# Reading a nanobody interface with a Variovorax integrase

The starting design is a 112-residue nanobody, modelled against helices and neighboring loops of an integrase from an unclassified Variovorax (the target may be just one domain of that protein). All structures and effects on binding described here come from a structure prediction model, not from laboratory tests.

Target sequence: MDTLQARGNAPQAHDSVAVWFEPLLSERLSQAGFGTLKQLVRRINDAGMTWWYPVRGIGVRRAERVVQWLHEQQESTGMEVNLQSPRAQGRRHAP

Starting nanobody: EVQLVESGGGLVQAGGSLRLSCVASGIILGDGFMAWYRQPPGNERDWVATILGLIISYADSVKGRFTVSRDNAKNTLYLQMNSLEPEDTATYYCWDLGTDIWGQGTLVTVSS

The predicted pose of the binder on its target:
Amino acid sequence: MDTLQARGNAPQAHDSVAVWFEPLLSERLSQAGFGTLKQLVRRINDAGMTWWYPVRGIGVRRAERVVQWLHEQQESTGMEVNLQSPRAQGRRHAP
Amino acid sequence: EVQLVESGGGLVQAGGSLRLSCVASGIILGDGFMAWYRQPPGNERDWVATILGLIISYADSVKGRFTVSRDNAKNTLYLQMNSLEPEDTATYYCWDLGTDIWGQGTLVTVSS
Repeated sequence: MDTLQARGNAPQAHDSVAVWFEPLLSERLSQAGFGTLKQLVRRINDAGMTWWYPVRGIGVRRAERVVQWLHEQQESTGMEVNLQSPRAQGRRHAP
Repeated sequence: EVQLVESGGGLVQAGGSLRLSCVASGIILGDGFMAWYRQPPGNERDWVATILGLIISYADSVKGRFTVSRDNAKNTLYLQMNSLEPEDTATYYCWDLGTDIWGQGTLVTVSS
């Protein structure tokens, strides 16, 4: 049925992060400039694996869960998450 | 002690295939952020692919030729490399974001 995503509680791209994430996390995402799901997906797609570095107090496990959740919501939001290289460099030192 | 160890590199003719392994010890990799990078001789390290759970992303230069997979029972990340070209010659590294640990690398040389 074409309207399942439009029905009820499915996440939408324009939704505030405050609707879908716990209050402290949503506040920290908003403070970093990622106040809607669309803005958050844009950040993830631009920055890749390090997207969460400017988000105060978020750890890698929570950052992973955010990306995984957004991936699961792709049909309702119409947005694909993509973990491309964030910049010219993944210049982490090799041992 | 946490370690990542790459293996499976070697000399291969253009058009050939190799499978690289990245075995972790001291941590359980799970479904967390991991990536493959490569460093061609005399050049900077380039991103190859990223995996998080079921989400896998590839650099344009390797799409359709390289495949990442993970075997959690063996605590191992794989990179299957097909249709290899001389431009794929590099030392290949795996990286675990959660620990910020890199492996020591495995050299792949693709001859024409």

Residues are numbered sequentially along each chain, without an antibody numbering scheme.

All three complementarity-determining regions (CDRs) meet the target. Binder F33 and A35 in CDR1, T50 in CDR2, and W95 and L97 in CDR3 gather around target M49. Binder F33 and the CDR2 residues T50, L52, I55 and S57 surround target L83, while L52 and I55 also lie along the target helix bearing E64, V67, Q68 and H71. In the binder framework, W47 rests against target Q84 and S85, E44 forms a salt bridge with target R91, and Y93 and W102 meet the end of the target chain.

## Step 1: G32R

With G32R in CDR1, predicted affinity falls. The glycine only grazes target E64, and the arginine variant cannot be placed reliably. A nearby opposite charge is apparently not enough, perhaps because the loop needs glycine's small size or flexibility. The starting nanobody remains the working design, the one on which mutations are made and judged.

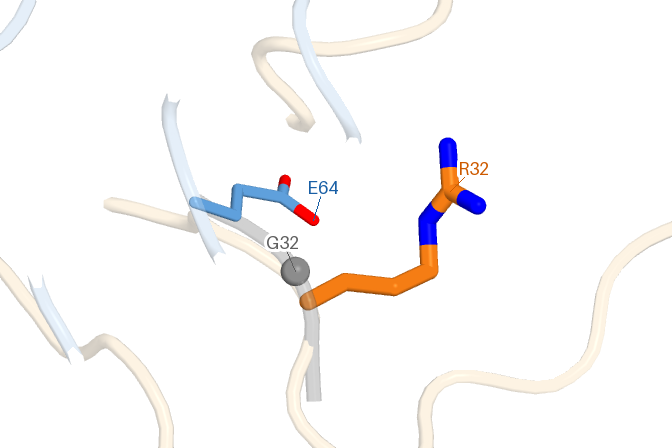
G32R near target E64, with the old side chain gray, the new one orange and the target blue. Dashes in these pictures mark polar contacts in a single prediction; the discussion ignores those that don't recur across predictions.

## Step 2: W95V and L97E

Changing CDR3 by W95V and L97E makes the modelled interaction much weaker. Both original residues lie against target M49, and L97 also reaches target V60; the variant has no dependable binding geometry. Shrinking one side chain and charging the other probably strips hydrophobic cover from this patch.

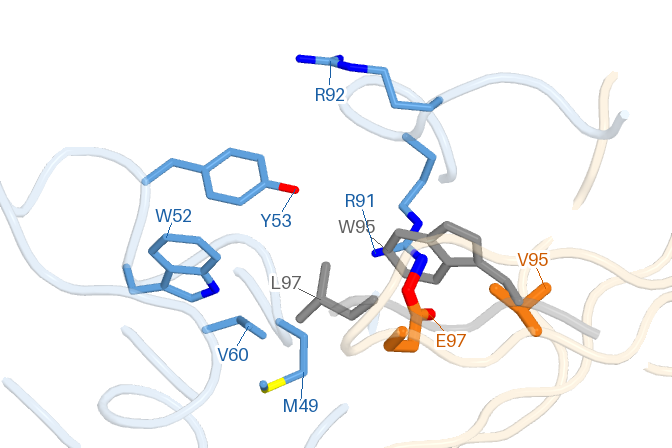
W95V and L97E with target M49, W52, Y53 and V60.

## Step 3: F33T

The CDR1 mutation F33T ranks far higher and enters the working design. Phenylalanine touches target M49, E64 and L83. Threonine keeps the M49 contact and the backbone hydrogen bond to E64, and adds a further hydrogen bond to that glutamate. Binder I55 loses target L83 and binder L97 loses target M49, so a well-placed polar group seems worth more here than broad nonpolar contact.

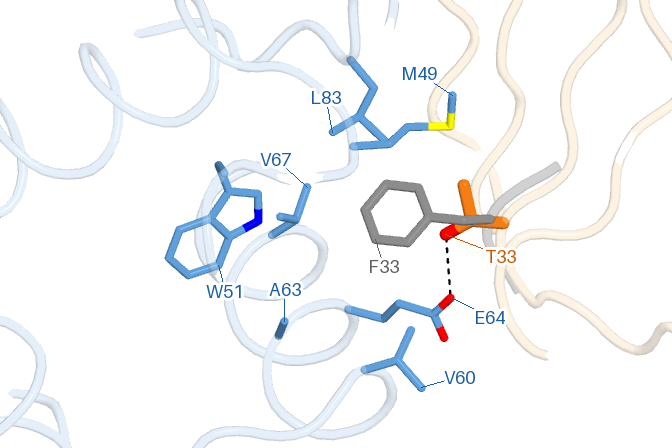
F33T among target residues including M49, E64 and L83.

## Step 4: L52E

Predicted affinity falls sharply with L52E in CDR2. Leucine nestles among target E64, V67, Q68 and L83, whereas the glutamate variant finds no reliable placement. Burying a carboxylate beside nonpolar side chains is costly, and repulsion from target E64 may add to the penalty.

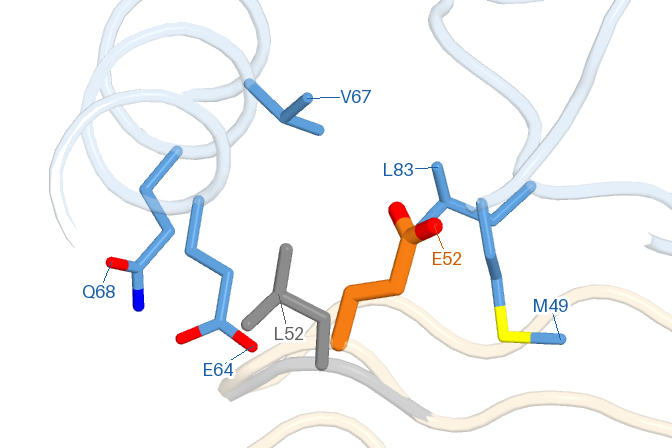
L52E overlaid on the earlier design's pose, with target E64, V67, Q68 and L83.

## Step 5: L52W and I55V

Together, L52W and I55V rank far lower. The original CDR2 pair shares target V67, with I55 extending to target H71, but the variant's contacts are uncertain. Both replacements are hydrophobic, which points to shape: tryptophan may crowd the helix, while valine may fall short of it.

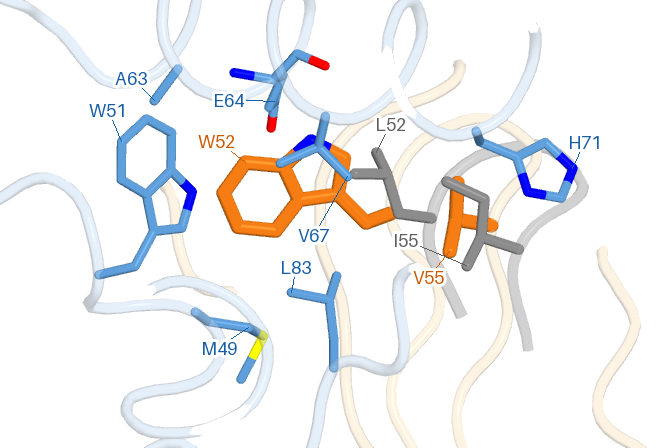
L52W and I55V beside target E64, V67, H71 and L83.

## Step 6: L52R and I55A

The pairing of L52R with I55A is computed to be strongly unfavorable. The fit around target V67 and H71 gives way to an uncertain arrangement. Arginine could in principle pair with target E64, but it likely brings charge into a partly nonpolar site just as alanine removes packing surface.

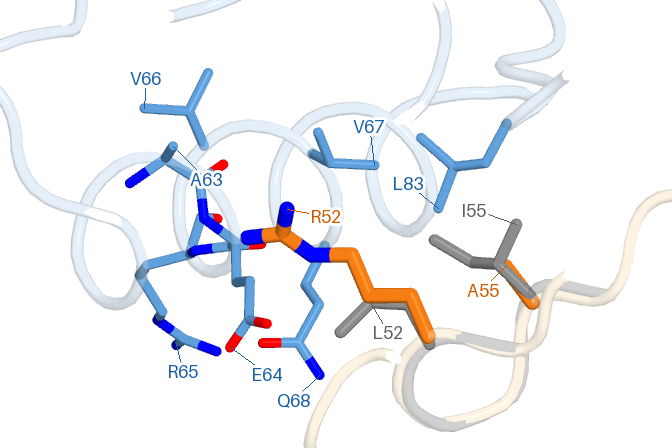
L52R and I55A superimposed on the earlier pose, near target E64, V67, Q68 and L83.

## Step 7: T33F and L54S

Combining T33F with L54S in CDR2 weakens the modelled interaction. Phenylalanine recovers its former contacts, binder I55 regains target L83, and binder L97 regains target M49, but threonine's extra hydrogen bond to target E64 disappears. Binder S54 brushes target H71, where leucine has no steady contact. In light of step 3, the reversal at position 33 is the likelier cause.

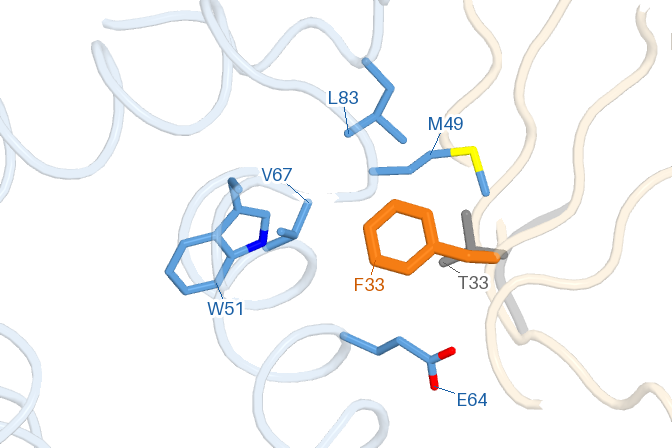
T33F with target M49, W51, E64, V67 and L83.

## Step 8: T33V

T33V ranks lower than the working design. Valine touches target M49 and E64 and preserves the backbone hydrogen bond, but lacks the additional bond to E64. Because valine is roughly threonine with a methyl in place of the hydroxyl, this comparison suggests that the hydroxyl itself matters.

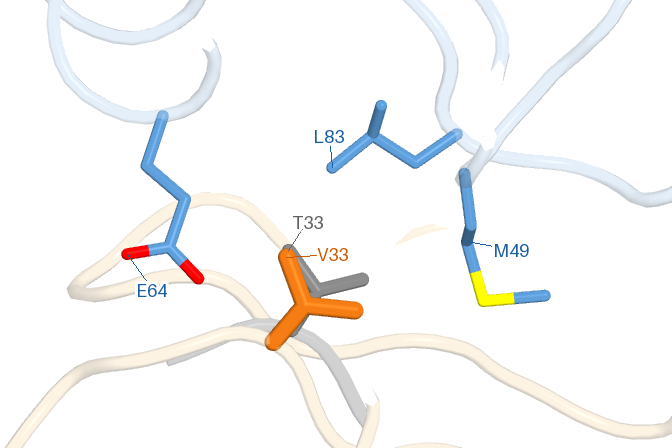
T33V next to target M49, E64 and L83.

## Step 9: L54K, I55L and L97F

Predicted affinity rises with L54K, I55L and L97F, and all three are carried forward. In CDR3, where leucine reaches only target V60, F97 spreads across target M49, T50, W52, Y53 and V60, a patch whose aromatic character plausibly suits a ring.

In CDR2, L55 keeps target H71 and trades target V67 for V81 and L83, while K54 merely skims H71. Binder A35 loses target M49. The phenylalanine is an attractive explanation, but its contribution is not isolated.

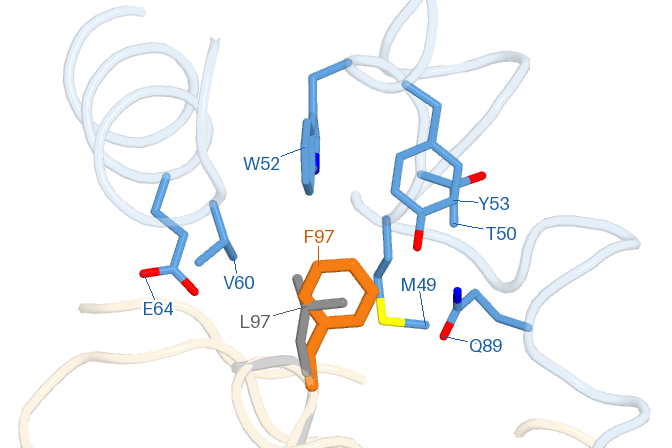
L97F facing target M49, T50, W52, Y53 and V60.

## Step 10: T33F and L55I

Restoring two starting residues through T33F and L55I makes the modelled interaction far weaker. The working design has T33 hydrogen-bonded to target E64 and L55 against target H71, V81 and L83; the variant cannot be positioned with confidence. Losing the hydroxyl probably hurts again, and the altered branching at position 55 may contribute.

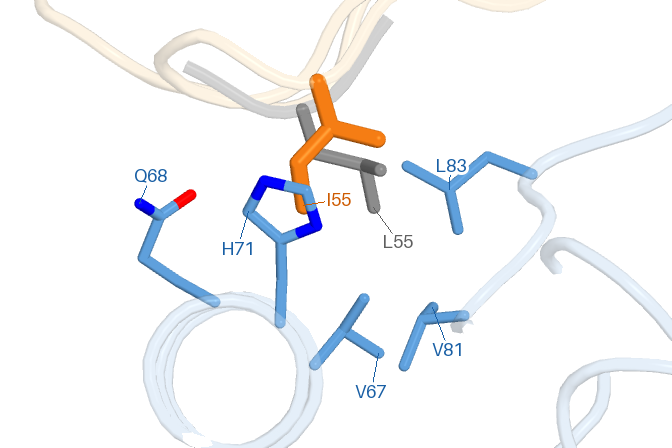
L55I with target V67, Q68, H71, V81 and L83.

## Step 11: L55F

On its own, L55F ranks much lower. Leucine fits between target H71 on the helix and target V81 and L83 in the loop, and no trustworthy arrangement emerges with phenylalanine. That space may be too tight for a rigid ring.

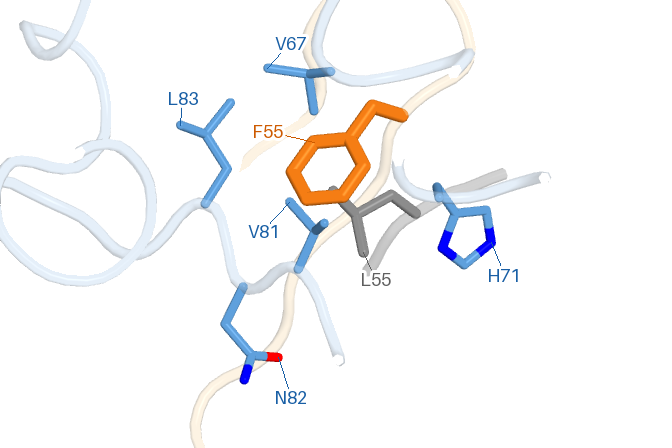
L55F beside target V67, H71, V81 and L83.

## Step 12: G32Y, L52E and S57N

The combination of G32Y, L52E and S57N is computed to be highly unfavorable. Beforehand, G32 lightly touches target R61 and E64, L52 sits against the helix, and S57 hydrogen-bonds to the backbone of target L83. Afterward the contacts are unresolved. L52E is damaging alone in step 4, so this result says little about its companions.

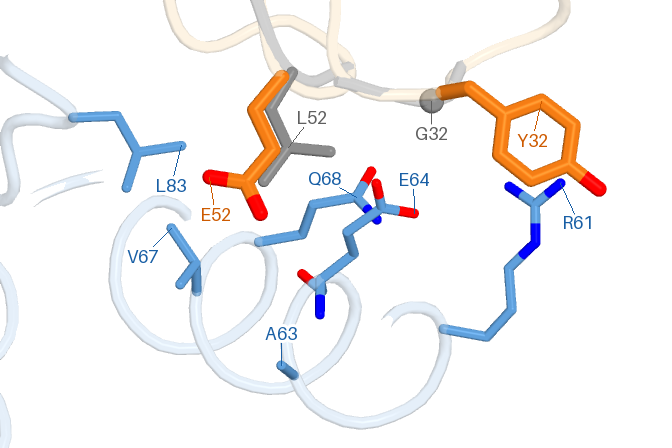
L52E and G32Y laid onto the earlier pose, with target R61, E64, V67 and Q68.

## Step 13: D31N and L52I

With D31N and L52I, predicted affinity falls steeply. Binder D31 in CDR1 has no stable target partner, whereas L52 bridges the target helix and L83; the variant's placement is unclear. Isoleucine branches closer to the backbone and may fit poorly, although an indirect effect of D31N remains possible.

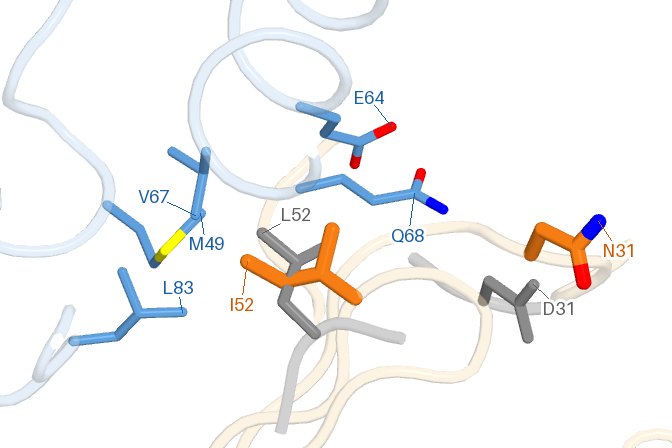
L52I and D31N with target M49, E64, V67, Q68 and L83.

## Step 14: L52Q, G53L and S57L

The CDR2 mutations L52Q, G53L and S57L greatly weaken the modelled interaction. No convincing complex is predicted, and each offers a possible reason. Glutamine makes the contact with target V67 and L83 more polar, leucine adds bulk where G53 grazes target Q68, and replacing S57 removes a hydroxyl beside the target backbone.

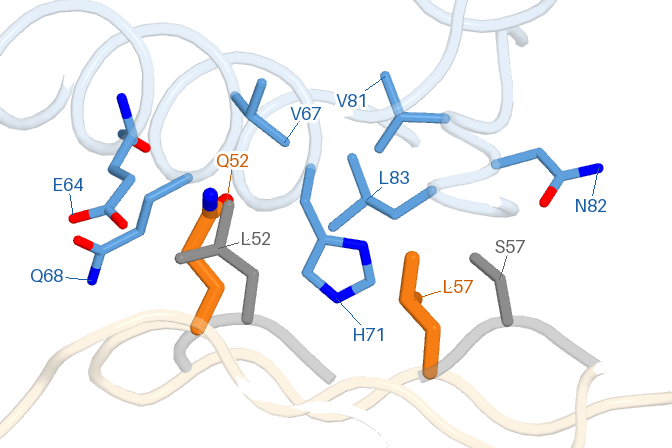
L52Q and S57L near target V67, Q68, N82 and L83.

## Step 15: S57I

S57I alone ranks far below the working design. Serine lies against target L83 and hydrogen-bonds to its backbone, while the isoleucine variant has no well-defined position. An exposed backbone needs polar partners even when its side chain is hydrophobic, so the lost hydroxyl, the added bulk or both could explain the drop.

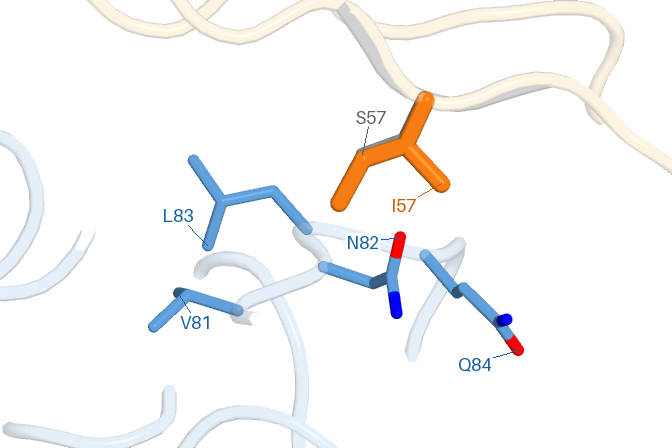
S57I overlaid on the earlier pose, alongside target V81, N82, L83 and Q84.

## Step 16: L52N and W95H

Introducing L52N and W95H lowers predicted affinity substantially. Binder L52 covers target V67 and L83, and W95 covers target M49; where the replacements sit is uncertain. Both are smaller and more polar, so two hydrophobic contacts probably suffer at once.

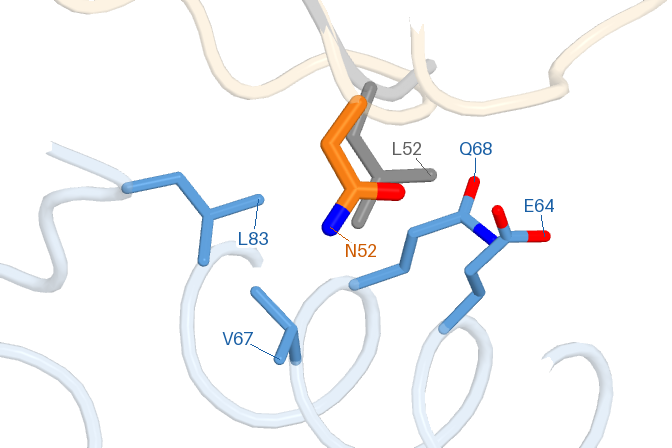
L52N placed on the earlier pose, with target E64, V67, Q68 and L83.

## Step 17: G32N and L52W

G32N with L52W is computed to be very unfavorable. Glycine's glancing contacts with target R61 and E64 and leucine's fit against the helix have no reliable counterparts in the variant. As in steps 1 and 5, larger side chains may not be accommodated, though the two effects cannot be separated.

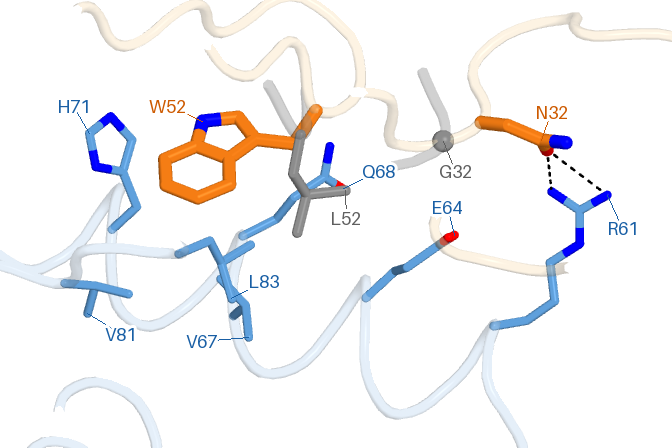
L52W and G32N among target R61, E64, V67, Q68 and L83.

## Step 18: T50I and F97Y

The modelled interaction gets much weaker with binder mutations T50I and F97Y. Isoleucine still touches target L83 but loses threonine's hydrogen bond to that backbone and its contact with target M49. Tyrosine retains target M49 and V60 and gains a hydrogen bond to the M49 backbone, yet gives up target T50, W52 and Y53. Binder W95 also loses target M49. The new bond apparently cannot repay these losses.

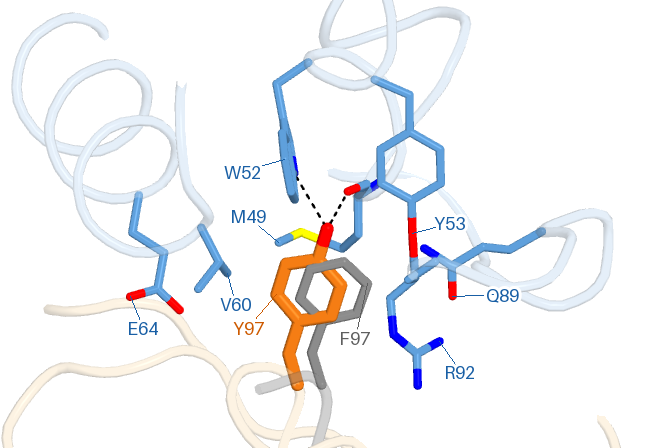
F97Y with target M49, W52, Y53 and V60.

## Step 19: I28T and T99R

With I28T in CDR1 and T99R in CDR3, predicted affinity rises sharply, and both join the working design. Neither position contacts the target steadily, before or after. Binder framework residue Y37 gains contact with target A94, which may reflect a small shift in seating, but the contacts do not explain so large a gain.

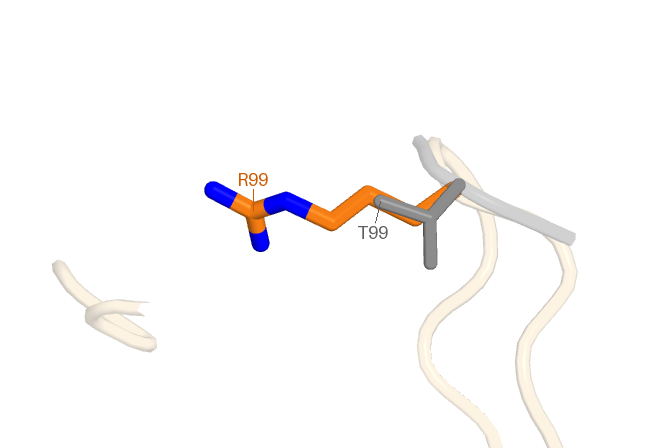
T99R, with no target residue close enough to be drawn.

## The resulting design

The best design overall carries I28T, F33T, L54K, I55L, L97F and T99R. It ranks far higher than the start, and its interface is predicted with confidence.

Final nanobody: EVQLVESGGGLVQAGGSLRLSCVASGITLGDGTMAWYRQPPGNERDWVATILGKLISYADSVKGRFTVSRDNAKNTLYLQMNSLEPEDTATYYCWDFGRDIWGQGTLVTVSS

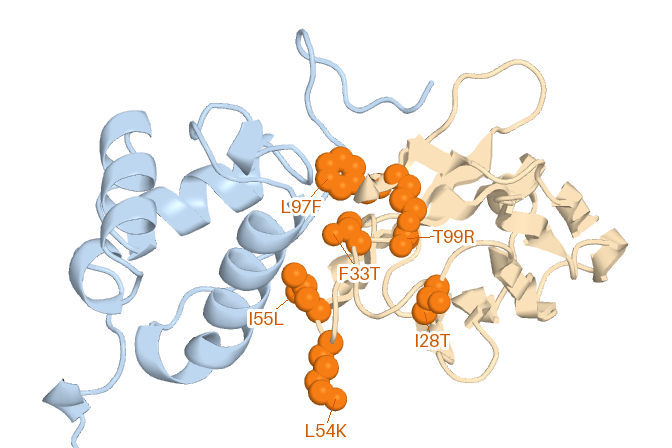
The final complex, with the target pale blue, the binder pale orange and side chains that differ from the start as orange spheres.

## What this target wants from a binder

The predictions favor closely fitted hydrophobic side chains around target M49, L83 and the adjacent helix. Binder L52 sits among target E64, V67, Q68 and L83, and every variant replacing it ranks far lower, although only glutamate is tried alone. Binder L55 meets target H71 and V81, W95 covers target M49, and F97 spans target M49, T50, W52 and V60. Support for W95, F97 and leucine over isoleucine at position 55 comes from combined mutations.

They also favor small hydroxyl-bearing residues beside that packing: binder T33 bonding to target E64, and binder T50 and S57 bonding to the backbone of target L83. The evidence is most direct at positions 33 and 57. Binder framework residues Y37, R45, W47 and W102 extend the interface over target Q84, S85, A94 and P95, though none is varied. Binder T28 and R99 are favored as a pair, for unclear reasons.

The predictions argue against charge or a different shape at binder position 52, phenylalanine at 55, replacing the glycine at 32, and exchanging the hydrogen-bonding hydroxyls for nonpolar groups.